# Reading a nanobody interface with a bacterial DUF4911 protein

The target is a bacterial protein containing a DUF4911 domain. The site lies mainly on its β-strands, with helices and loops contributing polar and charged groups.

Target sequence: MSIMRSDVLYLRLARAEVAFFRFLLEACDGLAMFTSLGADQAGREVLCLRFAPGARAEVLRMLDGCAPNCTPKVLA

Starting nanobody (VHH): QVQLVESGGALVQPGGSLRLSCAASGFTFDDYLMRWYRQAPGKEREWVAAIVIPINFKTYEDSVKGRFTISRDDARNTVYLQMNSLKPEDTAVYYCAAVNVSHVNNSYGEEDFDHWGQGTQVTVSS

Predicted starting complex, target first:
């Protein structure tokens, strides 16, 4: 049996928006989870967002729909 | 067999510099989070510096910011820790550790790292 692997996206967003983003993900029925990787030199939070392979398009749509409450920037 | 091997530890005077190396074998680290940890005698192990390889994102523990620099050399499959302005409190065994960022877990605590080196000793003494 194969070990399940996640797809990832790296995001940057304002520290103040992280709590909203976590709340948003909790409302998305397990679509994705994130781990904070720390802040950049401007104090913005960098996250590793993980999700099932095959969910990438849905995740990207969710990220596009976050405005105006948060504006995550996809780094990779 | 995956291995991490640290090298470059030495005895140096306060104010001196060292560069530590962490050579990886058995995997390429291009999807990895790599960290340096250190442990002084009688103390708990603490993280020092980290690099998220896929995006070249580097973070540092507050006491080493501005003095230490983490970097990588993809051709040699090696991560470095350049340590400048060394102080006696930097004396410790330094370890490198690695975890694949695509593994299913919710945090990257010390217990989540898949691979550890055996350590290299840095001693800063006048």
């Amino acid at each position: 049996m194969s070990i399940m692997r996640s797809d990832v996206l790296y995001l940057r967003l304002a520290r103040a928006e992280v709590a909203f983003f976590r709340f948003l993900l909790e409302a998305c029925d397990g679509l994705a989870m994130f781990t904070s990787l720390g802040a950049d030199q401007a104090g913005r939070e960098v996250l590793c967002l993980r999700f099932a392979p095959g969910a990438r398009a849905e995740v990207l749509r969710m990220l596009d729909g976050c405005a105006p409450n948060c504006t995550p920037k996809v780094l990779a | 067999q995956v291995q991490l091997v640290e090298s470059g530890g030495a005895l140096v005077q306060p104010g001196g510099s060292l560069r530590l190396s962490c050579a990886a074998s058995g995997f390429t680290f291009d999807d990895y989070l790599m960290r340096w940890y250190r442990q002084a005698p009688g103390k708990e192990r603490e993280w020092v510096a980290a690099i998220v390889i896929p995006i070249n994102f580097k973070t540092y523990e507050d006491s080493v910011k501005g003095r230490f620099t983490i970097s990588r050399d993809d051709a040699r499959n090696t991560v470095y820790l350049q340590m400048n302005s060394l102080k006696p409190e930097d004396t410790a065994v330094y370890y490198c550790a690695a975890v694949n960022v695509s593994h299913v877990n919710n945090s990257y605590g010390e217990e989540d790292f898949d691979h550890w080196g055996q350590g290299t000793q840095v001693t800063v003494s006048s």

Numbering runs sequentially along each chain and follows no antibody scheme. All structures and binding changes here are computed predictions, not experimental observations.

At the start, the binder's CDR2 loop covers target Tyr10, Leu37 to Asp40, and Val46, while CDR3 reaches target Met4, Ser6, Thr35, Leu37 and Arg50. Each variant is made from, and compared with, the best design so far, called the incumbent. Replacements carry forward only when the variant ranks better.

## P54N

Binder Pro54 rests against target Tyr10. What happens when a polar, more flexible asparagine takes its place?

Prediction: The ranking is essentially unchanged, and proline stays. Asn54 also meets Tyr10, and binder Val101 gains contact with target Cys48. The proline ring appears dispensable.

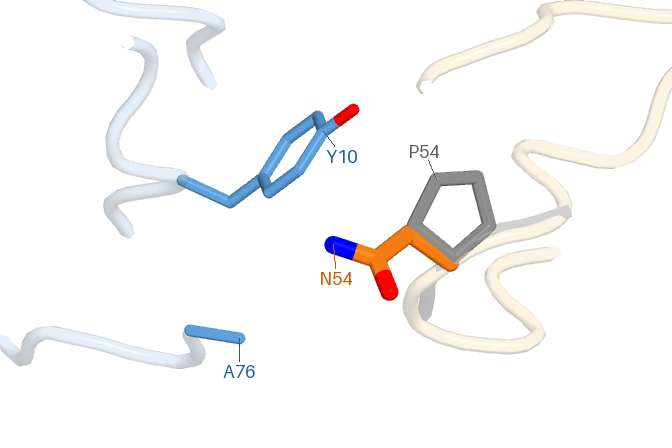
P54N near target Tyr10 and Ala76, with the old side chain gray, the new one orange and target residues blue. Each close-up shows one of several predicted models, with close polar atoms joined by dashes; the description keeps to bonds found in a majority of the models.

## T59I + Y108S

Binder Thr59 grazes target Leu37, while binder Tyr108 lies across target Thr35 and Leu37. How do a nonpolar isoleucine and a small serine fare in their places?

Prediction: The variant ranks far worse and yields no reliable pose. Losing the aromatic cover over the strand is a plausible cause, but the two replacements cannot be separated.

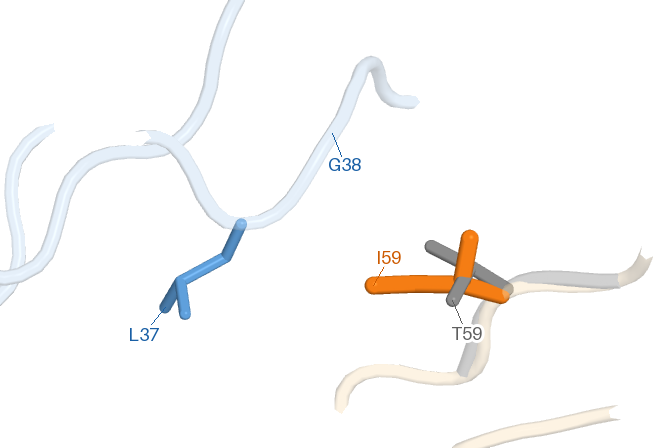
T59I overlaid on the incumbent's pose, beside target Leu37 and Gly38.

## N105S + N106E + Y108P

In the binder, Asn105 hydrogen-bonds to target Arg50 through the backbone, Asn106 skims target Met33 to Thr35 and Arg50, and Tyr108 covers target Thr35 and Leu37. What follows from serine, glutamate and proline here?

Prediction: The modelled interface improves, making this the incumbent. Glu106 forms a salt bridge with target Arg22 and pairs its backbone with that of target Ser36. Ser105 makes a backbone hydrogen bond to target Thr35, which Pro108 also touches. Elsewhere, binder Asp31 engages target Arg5 and Tyr10, and binder Ser102 bonds to target Arg50. The new charge and backbone pairings probably help, though credit belongs to the whole set.

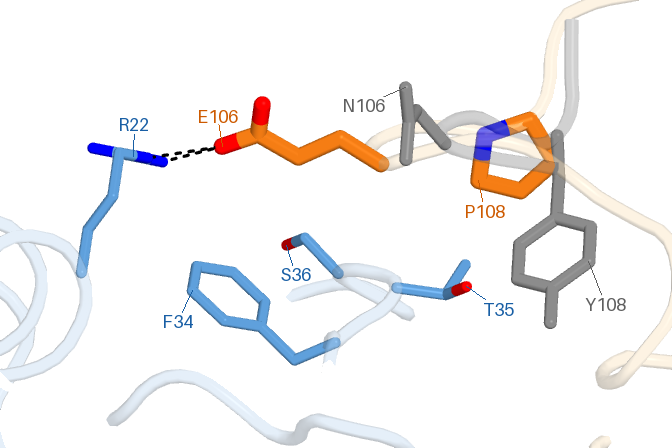
N106E and Y108P near target Arg22, Thr35 and Ser36, with the earlier binder overlaid on the variant's pose.

## D30S

Binder Asp30, in CDR1, has no lasting contact with the target. Does removing its charge matter?

Prediction: No appreciable change in binding is expected. Ser30 is equally unengaged, which likely explains the tolerance, although binder Val101 slips off target Tyr10.

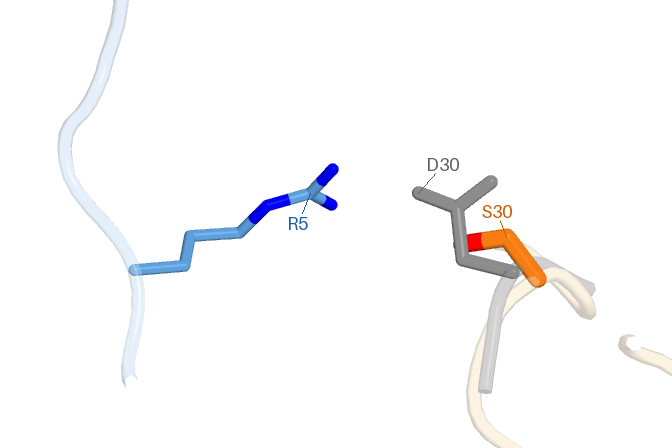
D30S with target Arg5.

## P54T + F57I + S102T

Binder Pro54 touches target Tyr10, binder Phe57 spans target Leu37 to Asp40 and Val46, and binder Ser102 has a backbone hydrogen bond to target Arg50. How do three β-branched replacements compare?

Prediction: Together they are predicted to weaken binding. The pose shifts, Thr54 disengages, and Ile57 meets only target Val46 and Leu75, while Thr102 keeps the bond. Reduced CDR2 packing seems the likeliest cost.

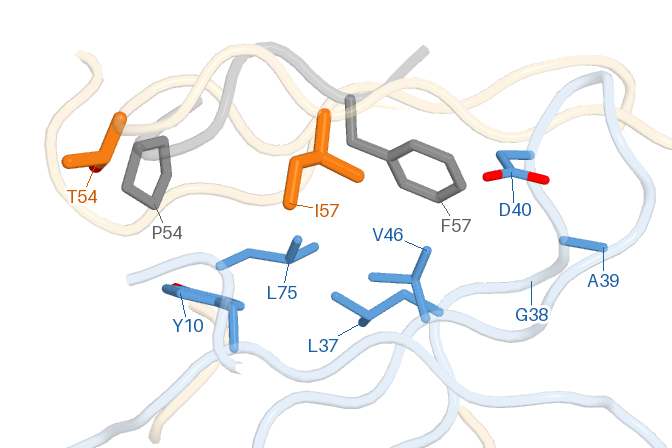
F57I and P54T among target Tyr10, Leu37 to Asp40, Val46 and Leu75.

## D31T + S102D + V104S

Binder Asp31 pairs with target Arg5 and hydrogen-bonds to target Tyr10. Binder Ser102 and Val104 make backbone bonds to target Arg50, and Val104 also bonds to and leans on target Thr35. What if all three change?

Prediction: The variant ranks about level with the incumbent. The replaced residues lose their firm contacts, but binder His103 picks up backbone bonds to target Thr35 and Arg50. The loop may compensate by handing those bonds to a neighbor.

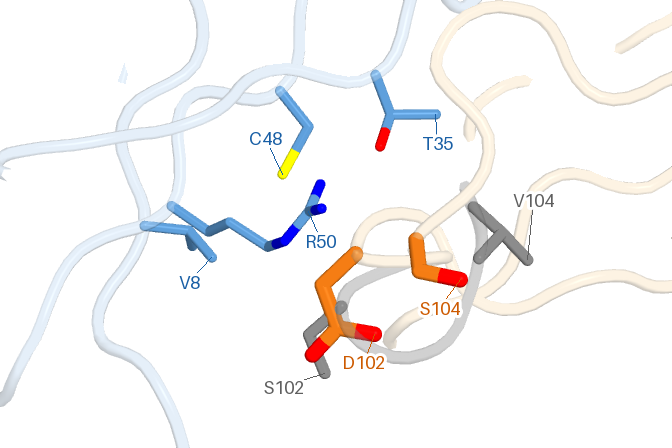
S102D and V104S near target Thr35, Cys48 and Arg50.

## S107P

Binder Ser107, in CDR3, only brushes target Ser36. What does proline do here?

Prediction: It is predicted to destabilize the complex severely, and no dependable pose emerges. So light a contact cannot explain this. Proline restricts the backbone and removes its amide hydrogen, which may distort the loop beside binder Glu106.

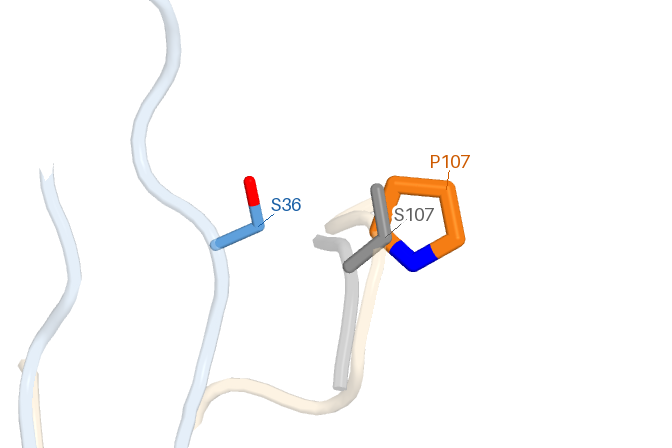
S107P overlaid on the incumbent's pose, beside target Ser36.

## V101D

Binder Val101 sits against target Tyr10 and Cys48. How does aspartate, similar in size but charged, compare?

Prediction: The modelled interface deteriorates sharply. Asp101 touches target Val8 and hydrogen-bonds to Tyr10 but leaves Cys48, and binder Asp31, Ser102 and Glu106 each lose a hydrogen bond. Stripping water from a carboxylate probably costs more than the new bond repays.

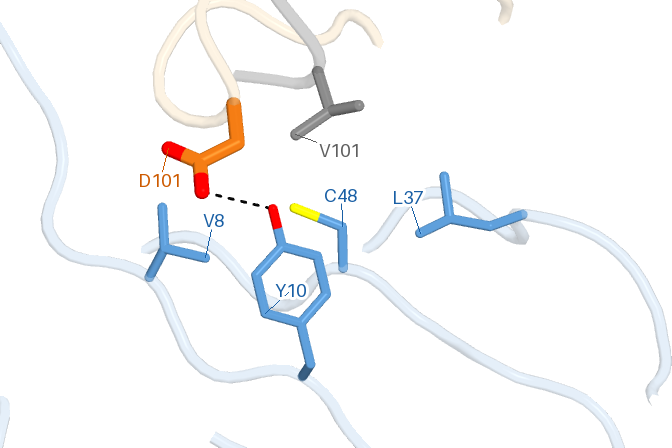
V101D among target Val8, Tyr10, Leu37 and Cys48.

## F57V

Binder Phe57 spreads over target Leu37 to Asp40 and Val46. What happens with a smaller hydrophobic side chain?

Prediction: Valine ranks far worse, with no trustworthy pose. Along with the earlier variant containing Ile57, this suggests that a broad ring covers the surface better than a short branched group.

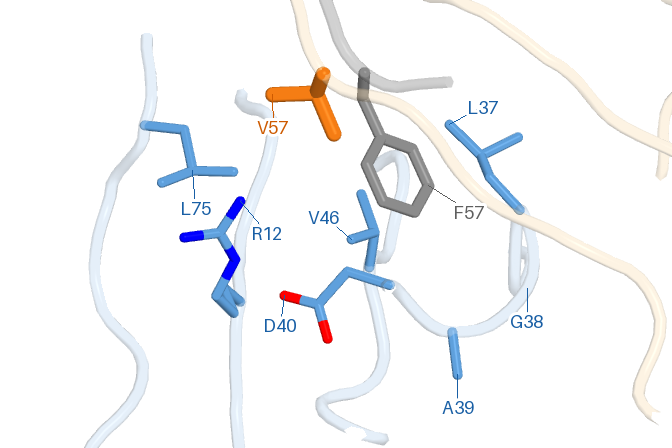
F57V near target Leu37 to Asp40, Val46 and Leu75.

## E106I

Binder Glu106 holds a salt bridge to target Arg22 and a backbone bond to target Ser36. How does isoleucine fare there?

Prediction: It is predicted to weaken binding greatly, and the binder cannot be placed with confidence. Isoleucine cannot complement arginine's charge, so the salt bridge may be an important anchor.

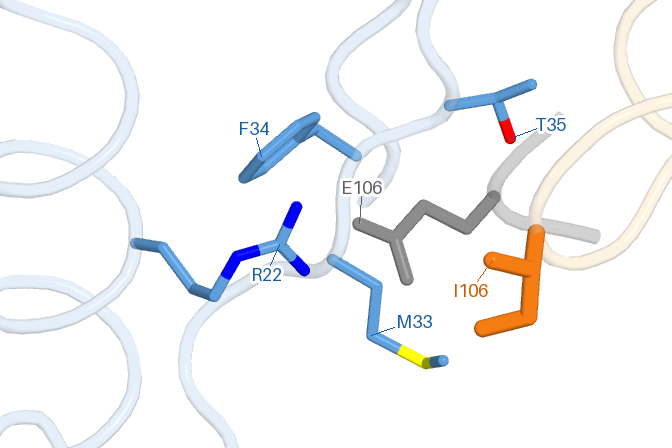
E106I near target Arg22 and Met33 to Thr35.

## V104L

Binder Val104 leans on target Thr35 and makes backbone bonds to it and to target Arg50. What does one extra carbon do?

Prediction: Leucine is predicted to stabilize the complex and joins the incumbent. It keeps the Thr35 packing and the Arg50 bond, although the Thr35 bond and some binder contacts with target Tyr10 and Leu75 disappear. The contacts do not explain the gain; leucine may simply fill the space better.

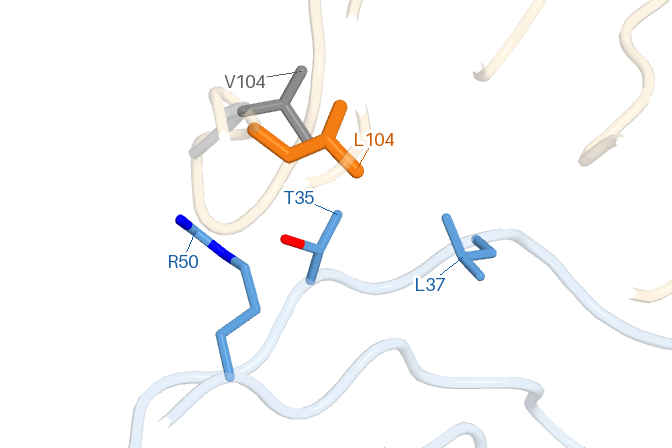
V104L beside target Thr35, Leu37 and Arg50.

## D30I + S105A

Binder Asp30 still lacks a steady partner, while binder Ser105 makes a backbone bond to target Thr35. What if both become nonpolar?

Prediction: The modelled interface holds about steady, so neither replacement is kept. Ile30 stays unengaged, Ala105 preserves the bond, and binder Leu104 reaches target Cys48. The serine hydroxyl appears unnecessary.

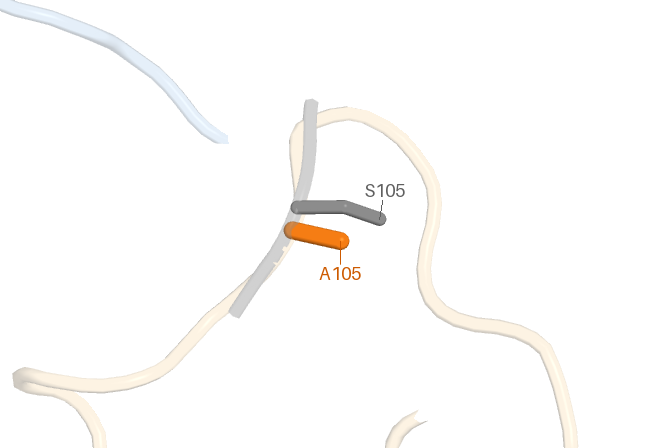
S105A, with no target residue near enough to be drawn.

## P108K

Binder Pro108 contacts target Thr35. How does a long, positively charged lysine compare?

Prediction: The variant ranks worse. Lys108 adds packing and a hydrogen bond with target Ser36, but binder Glu106 loses its backbone bond there, and binder Ser102 releases target Arg50. Lysine seems to gain contacts at its neighbors' expense.

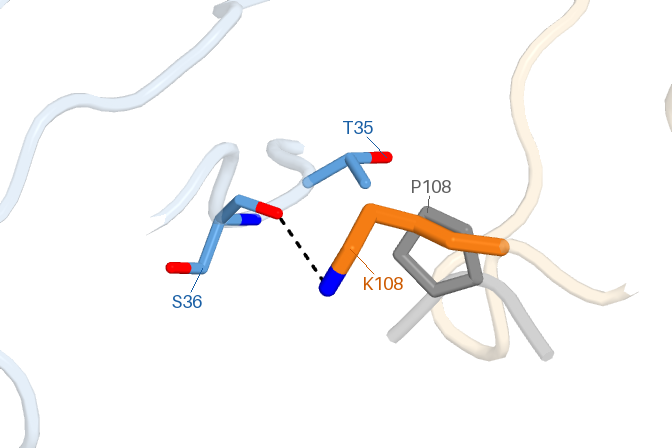
P108K beside target Thr35 and Ser36.

## I55W + P108L

Binder Ile55 touches target Tyr10, and binder Pro108 touches target Thr35. What comes of larger hydrophobic residues in both loops?

Prediction: The pair is predicted to strengthen binding, and the variant becomes the incumbent. In a shifted pose, Trp55 spans target Tyr10 and Ala76, and Leu108 spans target Thr35 and Leu37. Binder Asp31 trades target Arg5 for Tyr10, and binder Leu33 replaces binder Val52 against Leu37. Wider nonpolar coverage probably helps, though neither replacement is tested alone.

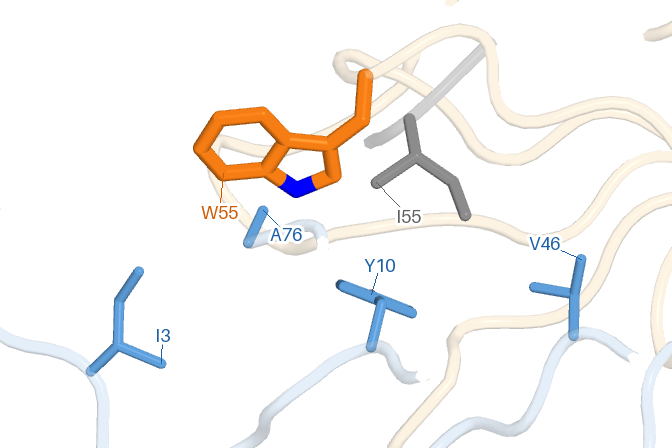
I55W among target Ile3, Tyr10, Val46 and Ala76.

## V101M

Binder Val101 now rests on target Cys48. What does a longer, still nonpolar methionine do?

Prediction: It ranks far worse. Met101 contacts target Tyr10 instead, and the pose moves, separating binder Asp31 from Tyr10 and binder Leu33 from target Leu37. Taken with V101D, this suggests the position needs both compactness and nonpolar character.

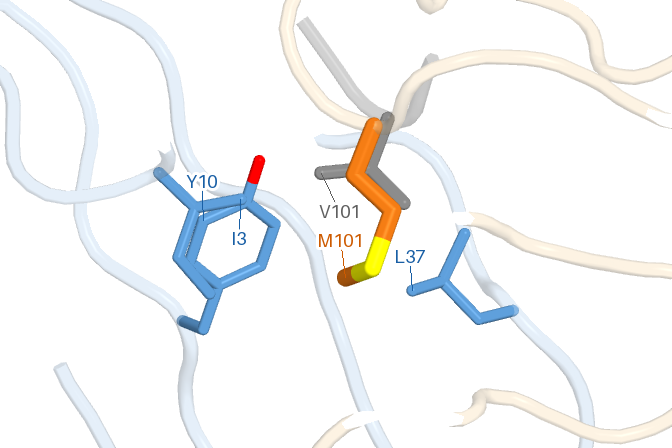
V101M near target Ile3, Tyr10 and Leu37, with the earlier binder overlaid on the variant's pose.

## L104Y + S105N

Binder Leu104 lies against target Thr35 and Cys48 with a backbone bond to target Arg50, and binder Ser105 bonds to Thr35. What if both grow?

Prediction: The modelled interface deteriorates greatly. Both backbone bonds survive, and Tyr104 extends to target Tyr10 and Leu37. However, binder Asp31 loses Tyr10 and binder Val101 loses Cys48. The ring may crowd out these partners, although Asn105 could contribute.

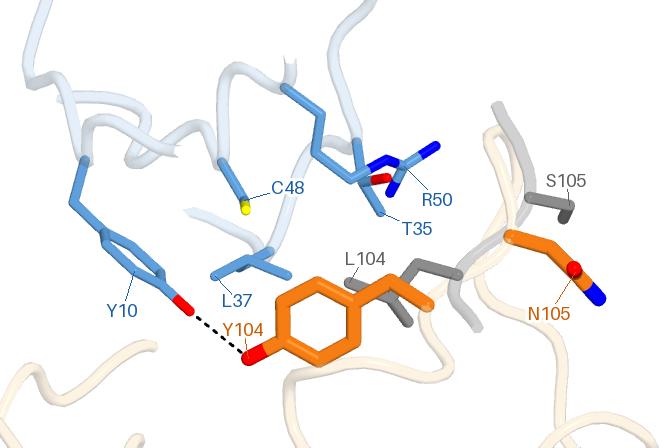
L104Y and S105N among target Tyr10, Thr35, Leu37, Cys48 and Arg50.

## D31F + W55I + T59V

Binder Asp31 and Trp55 share target Tyr10, and Trp55 also reaches target Ala76. Binder Thr59 now hydrogen-bonds to the target Leu37 backbone and contacts target Leu37 to Ala39 and Val46. How do three purely nonpolar side chains fare?

Prediction: They are predicted to destabilize the complex. As the pose shifts, Phe31 spreads over target Ile3, Arg5, Val8 and Tyr10, Ile55 meets target Tyr10 and Leu75, and Val59 keeps only glancing contacts. The lost hydrogen bonds and indole surface may outweigh the new packing.

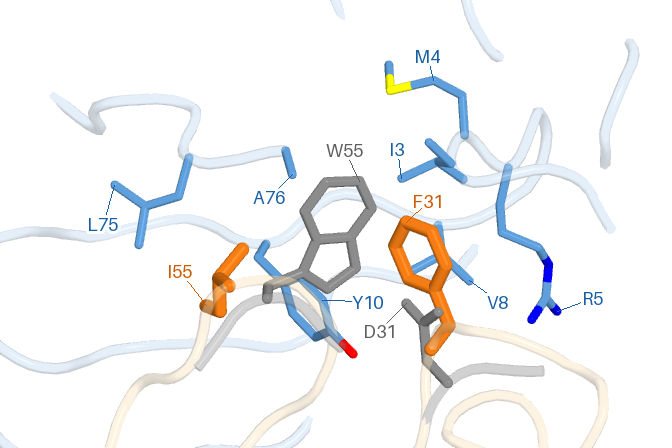
D31F and W55I near target Ile3, Arg5, Tyr10, Leu75 and Ala76.

## W55Q + V101M + L108R

Binder Trp55 covers target Tyr10 and Ala76, binder Val101 meets target Cys48, and binder Leu108 covers target Thr35 and Leu37. What happens with three flexible side chains here?

Prediction: The variant ranks far worse, without a credible pose. V101M alone already carries a large penalty, so any added cost of glutamine or arginine remains uncertain.

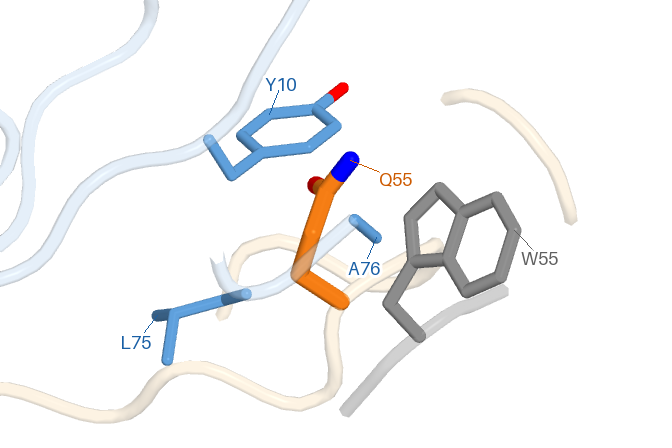
W55Q overlaid on the incumbent's pose, near target Tyr10, Leu75 and Ala76.

## I55W + V104L + N105S + N106E + Y108L

The best design overall carries these replacements. It ranks far better than the start, and its interface is predicted with confidence.

Its sequence: QVQLVESGGALVQPGGSLRLSCAASGFTFDDYLMRWYRQAPGKEREWVAAIVIPWNFKTYEDSVKGRFTISRDDARNTVYLQMNSLKPEDTAVYYCAAVNVSHLSESLGEEDFDHWGQGTQVTVSS

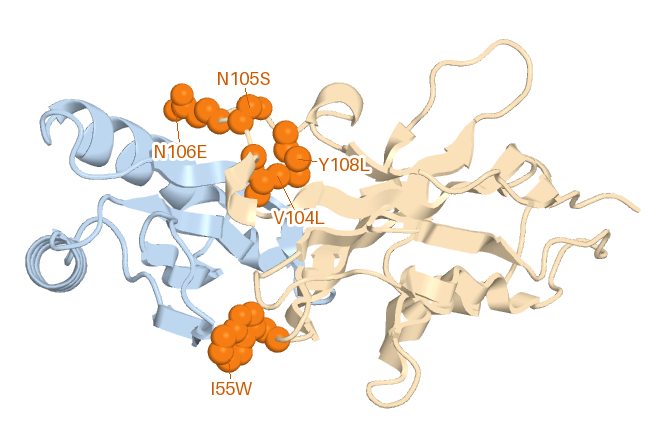
The whole complex, with the target pale blue, the binder pale orange and side chains that differ from the start as orange spheres.

## What this target wants from a binder

In the binder's CDR3, the predictions favor closely fitted hydrophobic residues beside an acidic anchor: compact Val101 on target Cys48, Leu104 on target Thr35 and Cys48, Leu108 on target Thr35 and Leu37, and Glu106 facing target Arg22. Binder positions 102 and 105 contribute backbone hydrogen bonds and appear less selective.

In CDR2, they favor aromatic Trp55 and Phe57 around target Tyr10 and the target's C-terminus. Binder Thr59 and, in CDR1, Asp31 add hydrogen bonds to target Leu37 and Tyr10, though neither is tested alone. The binder's framework also participates, with Tyr60 bonding to target Ala39 and Asp62 pairing with target Arg15, but no variant probes it.

The predictions argue against charge or extra length at binder position 101, a small side chain at 57, loss of the acid at 106, proline at 107 and lysine at 108. Tyrosine at 104 is also suspect. Judge each added contact together with those it displaces.